# Fitting a minibinder to a metal-binding protein from Notoacmeibacter

This site on a metal-binding protein from Notoacmeibacter poses a problem of mixed chemistry. Its strands and loops present leucine, isoleucine and proline alongside arginine and histidine. A binder must cover nonpolar surface while leaving polar groups with either a partner or access to water.

Target sequence: MSNDPSINADREGTLLLCRLCWEESGAVVDRWKKRAAKSGIQVQMVDCMAACDHGPSGALAAPGAWTYLLGHLKEADGDALFWGATALARSKDGLLPWDYRPARYRKIIRGRIPPIAAGQ

Starting binder, 65 residues: GKTYRFPGEIEVFGKDIKMAIKMLIYLAKQEGNEKLAELLKKIEEIIKEKKFDGKTYKITVEEEN

The predicted pose of the binder on its target:
């Protein structure tokens, strides 16, 4: 299904992964990076200091959108995560849509952060 | 010293506050807001030894002049 390029063609969702949480899961990370390249999603590794109580951890982000903090992630969450990164990037209000949201998100969302204004 | 106003509320479980602060620092840097990033690093130092319960917390960072 082609996207409408006249509306949001350059908005990209990002799946952020805690570098420490995922350091021994290289095969999963590599597979998700390949999937992201085909889907217009970015996968970025970030440093994390608080992963031990809610890991494996990550986040969903997109320009102008809320950032959703995720924990208790599993390899099997790929479909939900890629749905979420896409849906967040395409959202009009910058929130992860409730429509068609995988039930898995009830267990993995740890919080959300409003968009941060650009620095001056 | 200054504080920086965050334009909304962060909603997070108490045990995830430290993760939220780390993500805020990352996001502030991505937006080029180095002043906010440095303030958040100071807040991170203050809270790193604190314990938080399982309740949800709302966090505001404000600039007041």
């Amino acid at each position: 299904m082609s996207n409408d390029p006249s509306i949001n063609a350059d908005r990209e969702g990002t799946l952020l992964l805690c570098r420490l949480c995922w350091e021994e899961s290289g095969a999963v990370v590599d597979r998700w990076k390949k999937r992201a390249a085909k889907s217009g999603i970015q996968v970025q590794m970030v440093d994390c200091m608080a992963a031990c109580d809610h890991g494996p951890s990550g986040a969903l982000a997109a320009p102008g959108a809320w950032t959703y903090l995720l924990g208790h992630l599993k390899e099997a969450d790929g479909d939900a995560l890629f749905w979420g990164a896409t849906a967040l990037a395409r959202s009009k209000d910058g929130l992860l849509p409730w429509d068609y949201r995988p039930a898995r998100y009830r267990k993995i969302i740890r919080g959300r952060i409003p968009p941060i204004a650009a620095g001056q | 010293g200054k504080t920086y106003r965050f334009p909304g509320e962060i909603e997070v479980f108490g045990k995830d506050i430290k993760m939220a602060i780390k993500m805020l620092i990352y996001l502030a840097k991505q937006e080029g807001n180095e002043k906010l990033a440095e303030l958040l690093k100071k807040i991170e130092e203050i809270i790193k030894e604190k314990k938080f319960d399982g309740k949800t917390y709302k966090i505001t960072v404000e600039e007041e002049n």

All structures and rankings here come from computation, with no affinity measured. Each variant is built on the running best and compared with it.

In the starting model, the binder's first strand runs beside target Arg110 to Ile113. Its first helix lies across target Leu16, Thr67, Leu69 and Ile113 and extends toward the loop carrying Ile116.

## The face of the first helix

Mutating binder Met23 to Gln, in the first helix, gives a variant that ranks worse. Methionine rests against target Leu16, Thr67, Leu69 and Ile113, whereas glutamine cannot be placed with confidence. The two are similar in length, so the likely difficulty is a polar amide in largely nonpolar surroundings. Methionine stays.

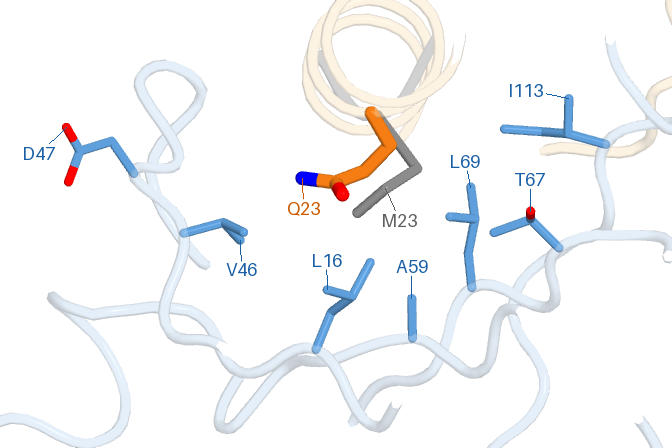
Binder Met23 to Gln, with the old side chain gray, the new one orange, and target residues including Leu16, Thr67, Leu69 and Ile113 blue. Here and below, any dashes link polar atoms that lie close in one sampled model; the discussion ignores those that don't recur across predictions.

Next door, binder Lys22 to Leu leaves the ranking about level. Lysine touches target Met49, and leucine adds Cys48 and Ala50, while binder Phe6 loses contact with target Pro114. Broader local packing brings no net predicted benefit, and the starting design remains the running best.

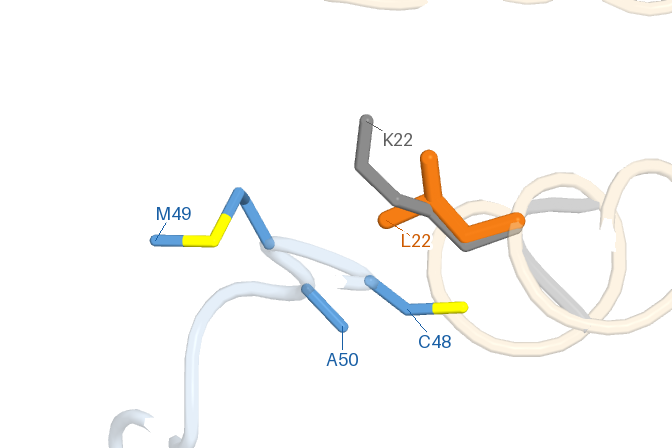
Binder Lys22 to Leu beside target Cys48, Met49 and Ala50.

## The loops and strand beside the target's arginines

One variant combines binder Lys15 to Glu, in the loop after the first strand, with Thr56 to Leu, in the second strand. The result is a large predicted gain. Lys15 only grazes target His54 and Arg110, but glutamate lies against the histidine, hydrogen-bonds to it and forms a salt bridge with the arginine. Binder Asp16 gives up its own hydrogen bond to that histidine.

Neither residue at binder position 56 makes lasting contact with the target. Charge reversal beside an arginine is therefore the likelier cause, although this variant cannot separate the mutations. Both enter the running best.

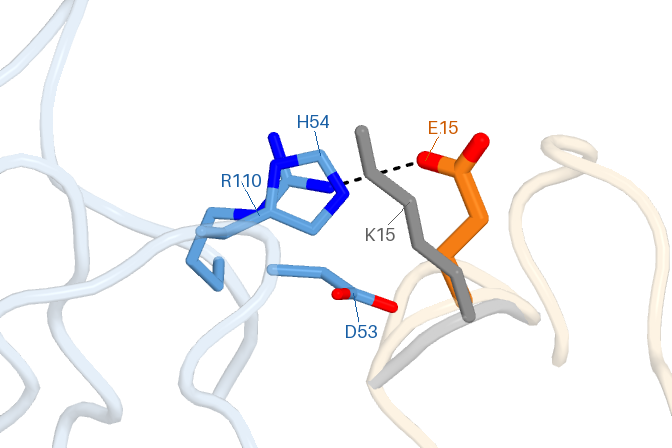
Binder Lys15 to Glu beside target Asp53, His54 and Arg110.

Binder Gly54 to Asp, in another loop, ranks about the same and is not kept. Glycine has no consistent target partner. Aspartate forms a salt bridge with target Arg110, but binder Glu15 loses its bridge to that residue, suggesting that one acid simply takes over from another.

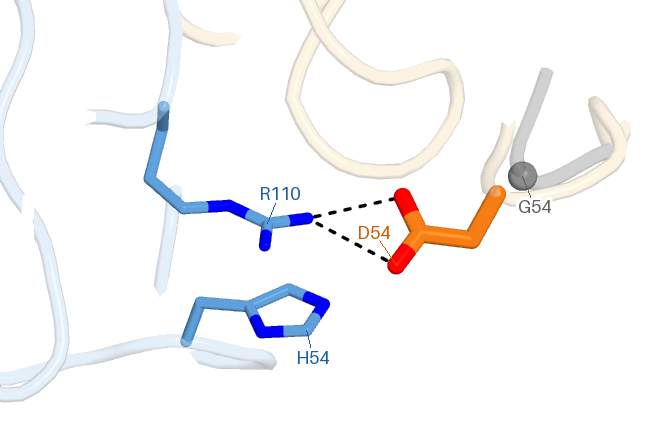
Binder Gly54 to Asp with target His54 and Arg110.

In the first strand, binder Glu11 to Lys is computed to be strongly unfavorable. Glutamate meets target Arg112 through a backbone hydrogen bond, packing and a salt bridge. Lysine retains only the backbone bond, and binder Val12 also loses contact with target Gly111. Replacing an attractive charge pair with two positive charges probably accounts for much of the loss.

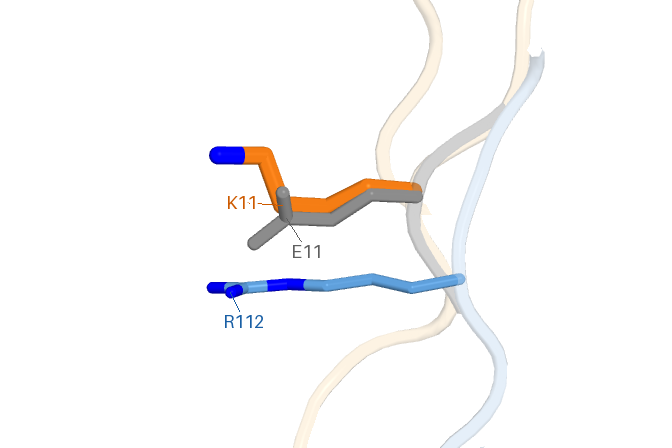
Binder Glu11 to Lys beside target Arg112.

Farther along the strand, binder Phe13 to Tyr makes little difference to the ranking. Both residues lie against target Arg110 and form a backbone hydrogen bond with it. The added hydroxyl appears to be tolerated without contributing anything, so phenylalanine stays.

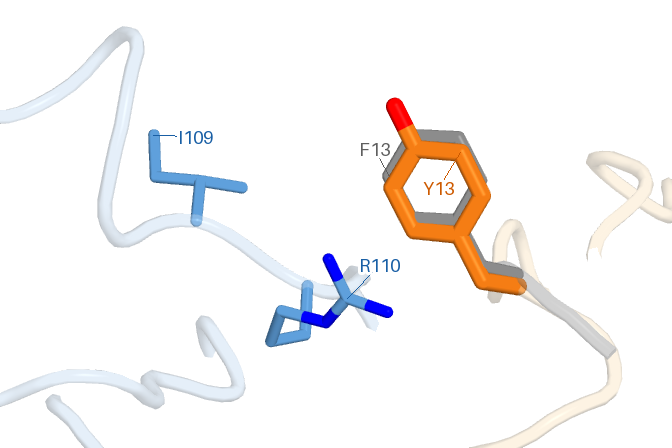
Binder Phe13 to Tyr with target Ile109 and Arg110.

## Along the target's C-terminal strand and tail

At the end of the first helix, binder Glu31 to Leu is computed to be roughly neutral. Leucine preserves the contact with target Ile116 and the backbone hydrogen bond to Gly119, and also reaches Ala118. However, binder Phe6 parts from target Ile116, and binder Leu27 from target Ile113. These changes may offset each other, and the mutation is not carried forward.

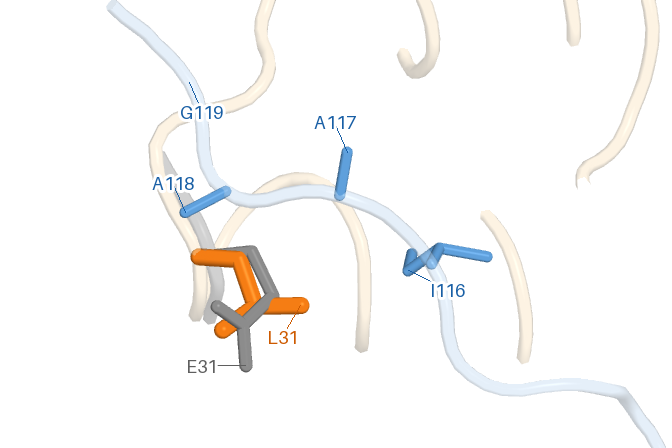
Binder Glu31 to Leu alongside target Ile116, Ala117, Ala118 and Gly119.

A large predicted loss follows from binder Phe13 to Gly in the first strand. Phenylalanine supplies packing and a backbone hydrogen bond to target Arg110, which glycine scarcely reaches. Glycine has the atoms needed for that bond, but it lacks a side chain and favors strands poorly. The ring may thus help to hold the backbone in position as well as cover the arginine.

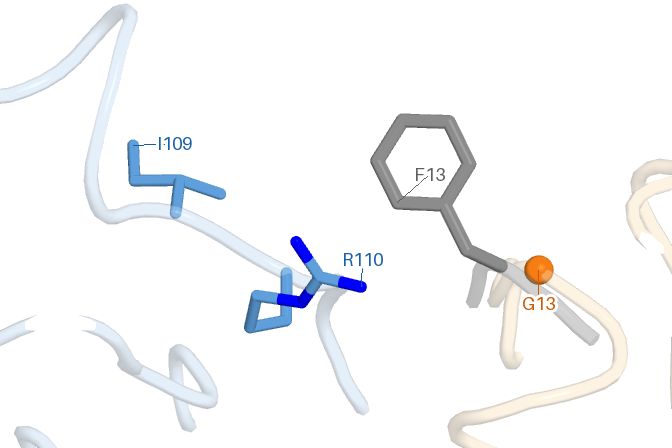
Binder Phe13 to Gly with target Ile109 and Arg110.

Binder Phe6 to Leu, in the loop before the first strand, ranks better and joins the running best. Phenylalanine touches target Ile113, Pro114 and Ile116, while leucine keeps only Pro114. Binder Met23 also loses its contact with target Thr67. These contacts do not explain the improvement, which comes despite sparser packing.

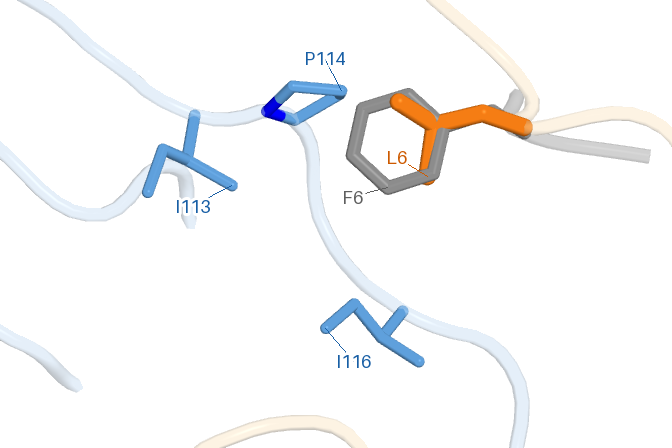
Binder Phe6 to Leu near target Ile113, Pro114 and Ile116.

In the loop at the strand's other end, binder Glu15 to Ile is computed to be unfavorable. Isoleucine still leans on target His54 but cannot reproduce the hydrogen bond to it or the salt bridge to Arg110. New contacts, from binder Met19 to target Arg110 and from binder Lys22 to target Met49 and Ala50, do not compensate. Because binder Leu56 is unchanged, this comparison supports a contribution from the glutamate itself, which is retained.

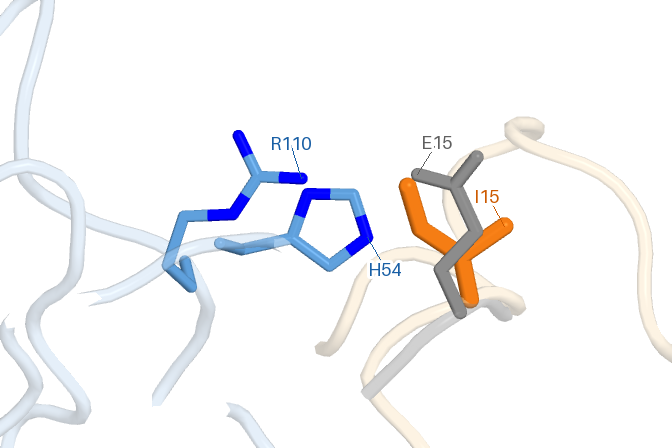
Binder Glu15 to Ile beside target His54 and Arg110.

Within the strand, binder Val12 to Tyr ranks far worse. Valine sits against target Gly111, whereas tyrosine merely brushes Arg110. The backbone hydrogen bonds on either side disappear, from binder Glu11 to target Arg112 and from binder Phe13 to target Arg110, and binder Leu6 leaves target Pro114. A glycine on the target allows close approach, and a bulky ring opposite it probably pries the strands apart.

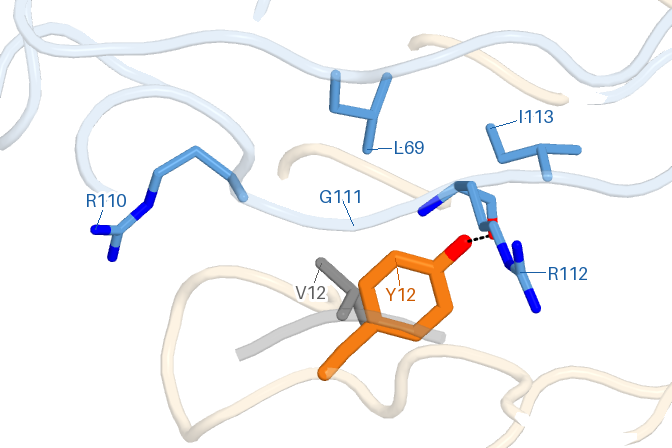
Binder Val12 to Tyr with target Leu69 and Arg110 through Ile113.

Binder Gly32 to Leu, in the loop after the first helix, produces no appreciable predicted change. Glycine only skims target Gly119 and Gln120, and leucine likewise hardly meets Gly119. A contact appears elsewhere, between binder Met19 and target Cys52, but the new side chain seems to find little surface to cover. Glycine stays.

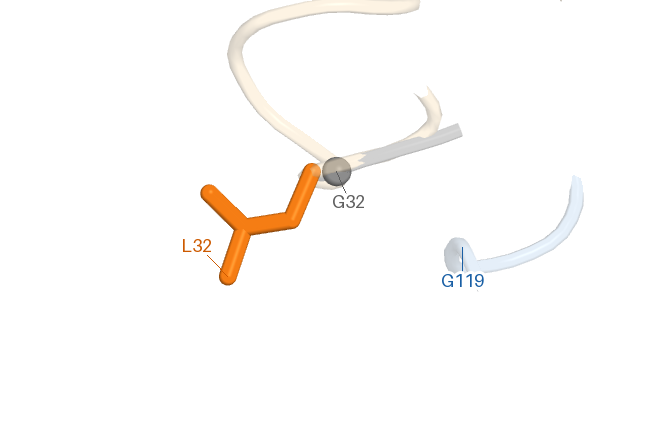
Binder Gly32 to Leu near target Gly119.

## Around target Ile113 and Ile116

Together, binder Lys22 to Val and Leu24 to Trp, both in the first helix, give a predicted loss. Lysine touches target Cys48 in the running best, and valine touches Met49 instead. Tryptophan meets the same target residues as leucine, Ile113 and Ile116.

The surrounding packing shifts: binder Ile10 gains target Ile113 and Pro114, binder Leu6 loses target Pro114, and binder Met23 loses target Leu16 and Ile113. Crowding by the large indole is plausible, but neither mutation can be blamed alone, and neither is kept.

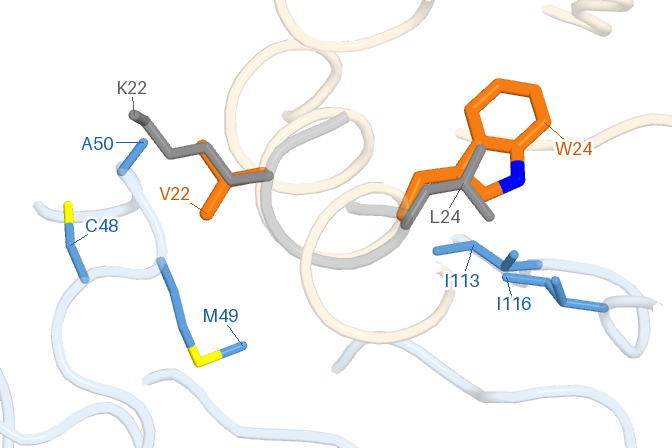
Binder Lys22 to Val and Leu24 to Trp with target Cys48, Met49, Ala50, Ile113 and Ile116.

Binder Leu24 to Ala is computed to be favorable and becomes part of the running best. Alanine keeps the contact with target Ile113 and relinquishes Ile116. Binder Leu6 and Ala28 now reach target Ile116, while binder Ile10 reaches target Ile113. A smaller side chain on this part of the helix seems to let its neighbors settle against the target, so a contact lost at one position can be repaid at others.

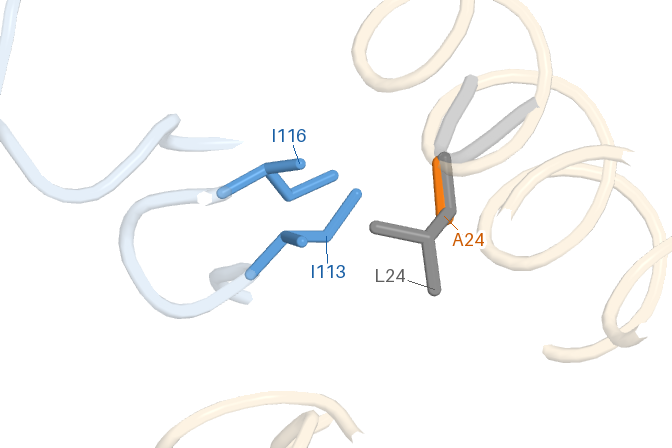
Binder Leu24 to Ala beside target Ile113 and Ile116.

In the loop before the first strand, binder Gly8 to Tyr ranks worse. Glycine makes only glancing contact with target Pro114. Tyrosine hydrogen-bonds to that proline's backbone and lies against both it and target Ile116, but binder Leu6 loses those same partners. The ring may be competing for surface already covered, or the loop may need glycine's flexibility. The running best is unchanged.

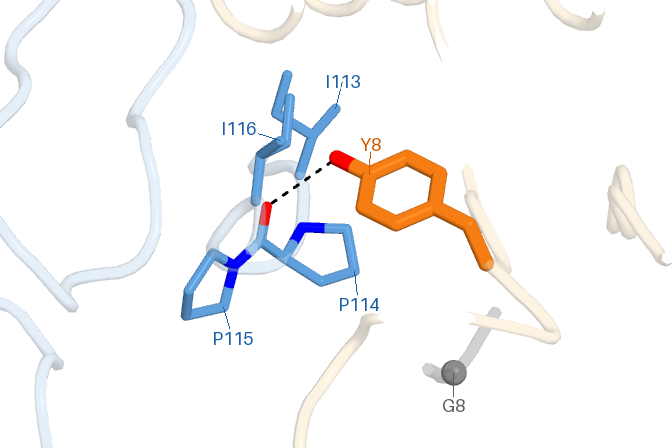
Binder Gly8 to Tyr, with the old binder superimposed on the new pose, beside target Ile113, Pro114, Pro115 and Ile116.

## Around target Arg110

Lengthening binder Asp16 to Glu, in the loop before the first helix, leaves the ranking essentially unchanged. Either acid rests against target Arg110 and forms a salt bridge with it, and glutamate additionally touches target His54. The shared charge may matter more than the reach, and aspartate is retained.

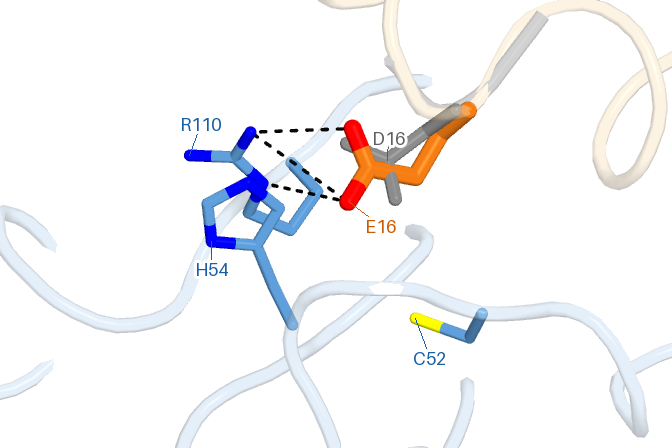
Binder Asp16 to Glu with target Cys52, His54 and Arg110.

Binder Phe13 to Ser, in the first strand, brings a predicted loss. The packing and backbone hydrogen bond to target Arg110 give way to a marginal contact. Since tyrosine preserves both interactions, while serine and glycine preserve neither, an aromatic ring appears to support strand pairing here.

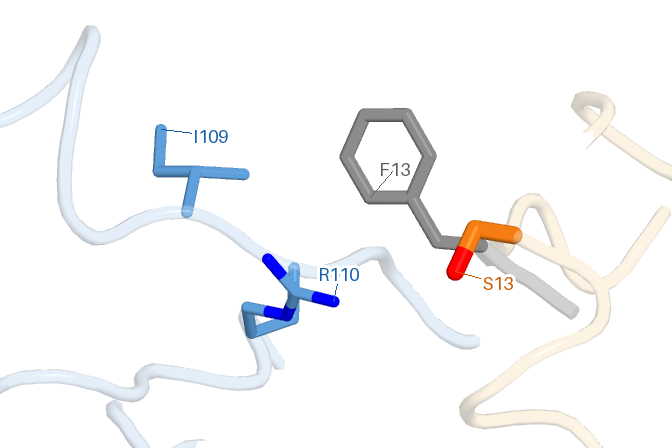
Binder Phe13 to Ser with target Ile109 and Arg110.

## The interface as a whole

The overall best design carries Phe6 to Leu, Lys15 to Glu, Leu24 to Ala and Thr56 to Leu. It ranks far better than the starting binder, and its interface is predicted with confidence.

Final binder: GKTYRLPGEIEVFGEDIKMAIKMAIYLAKQEGNEKLAELLKKIEEIIKEKKFDGKLYKITVEEEN

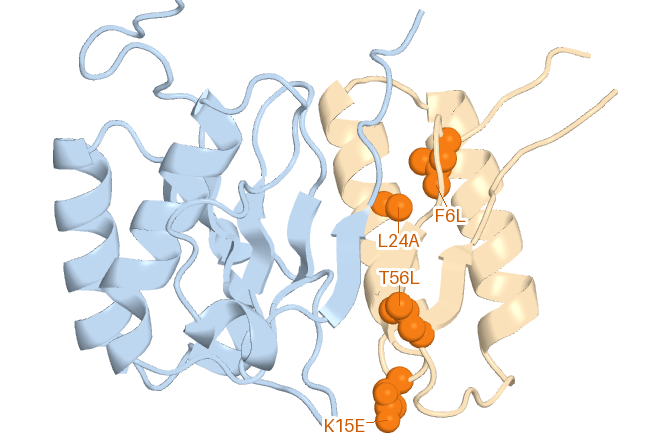
The final complex, with the target pale blue, the binder pale orange, and side chains that differ from the start shown as orange spheres.

The predictions favor a binder strand paired with the backbone of target Arg110 to Arg112. It carries an acid at position 11 for target Arg112, a compact valine at 12 opposite target Gly111, and an aromatic ring at 13 against target Arg110. In the adjoining loop, glutamate is favored at 15, near target His54 and Arg110, and either acid serves at 16.

On the binder's helix, the predictions favor nonpolar methionine at 23, facing target Leu16, Leu69 and Ile113, and a small alanine at 24. Binder Leu6, Ile10, Leu27 and Ala28 share the surface around target Ile113, Pro114 and Ile116. Binder Met19 and Tyr26 also contact the target, although no variant tests them.

The changes to avoid, by these predictions, are a positive charge at binder position 11, a bulky ring at 8 or 12, a very small residue at 13, a nonpolar replacement for the acid at 15, and a polar amide at 23. Leucine at 22, 31 or 32 and an extra acid at 54 offer no predicted advantage.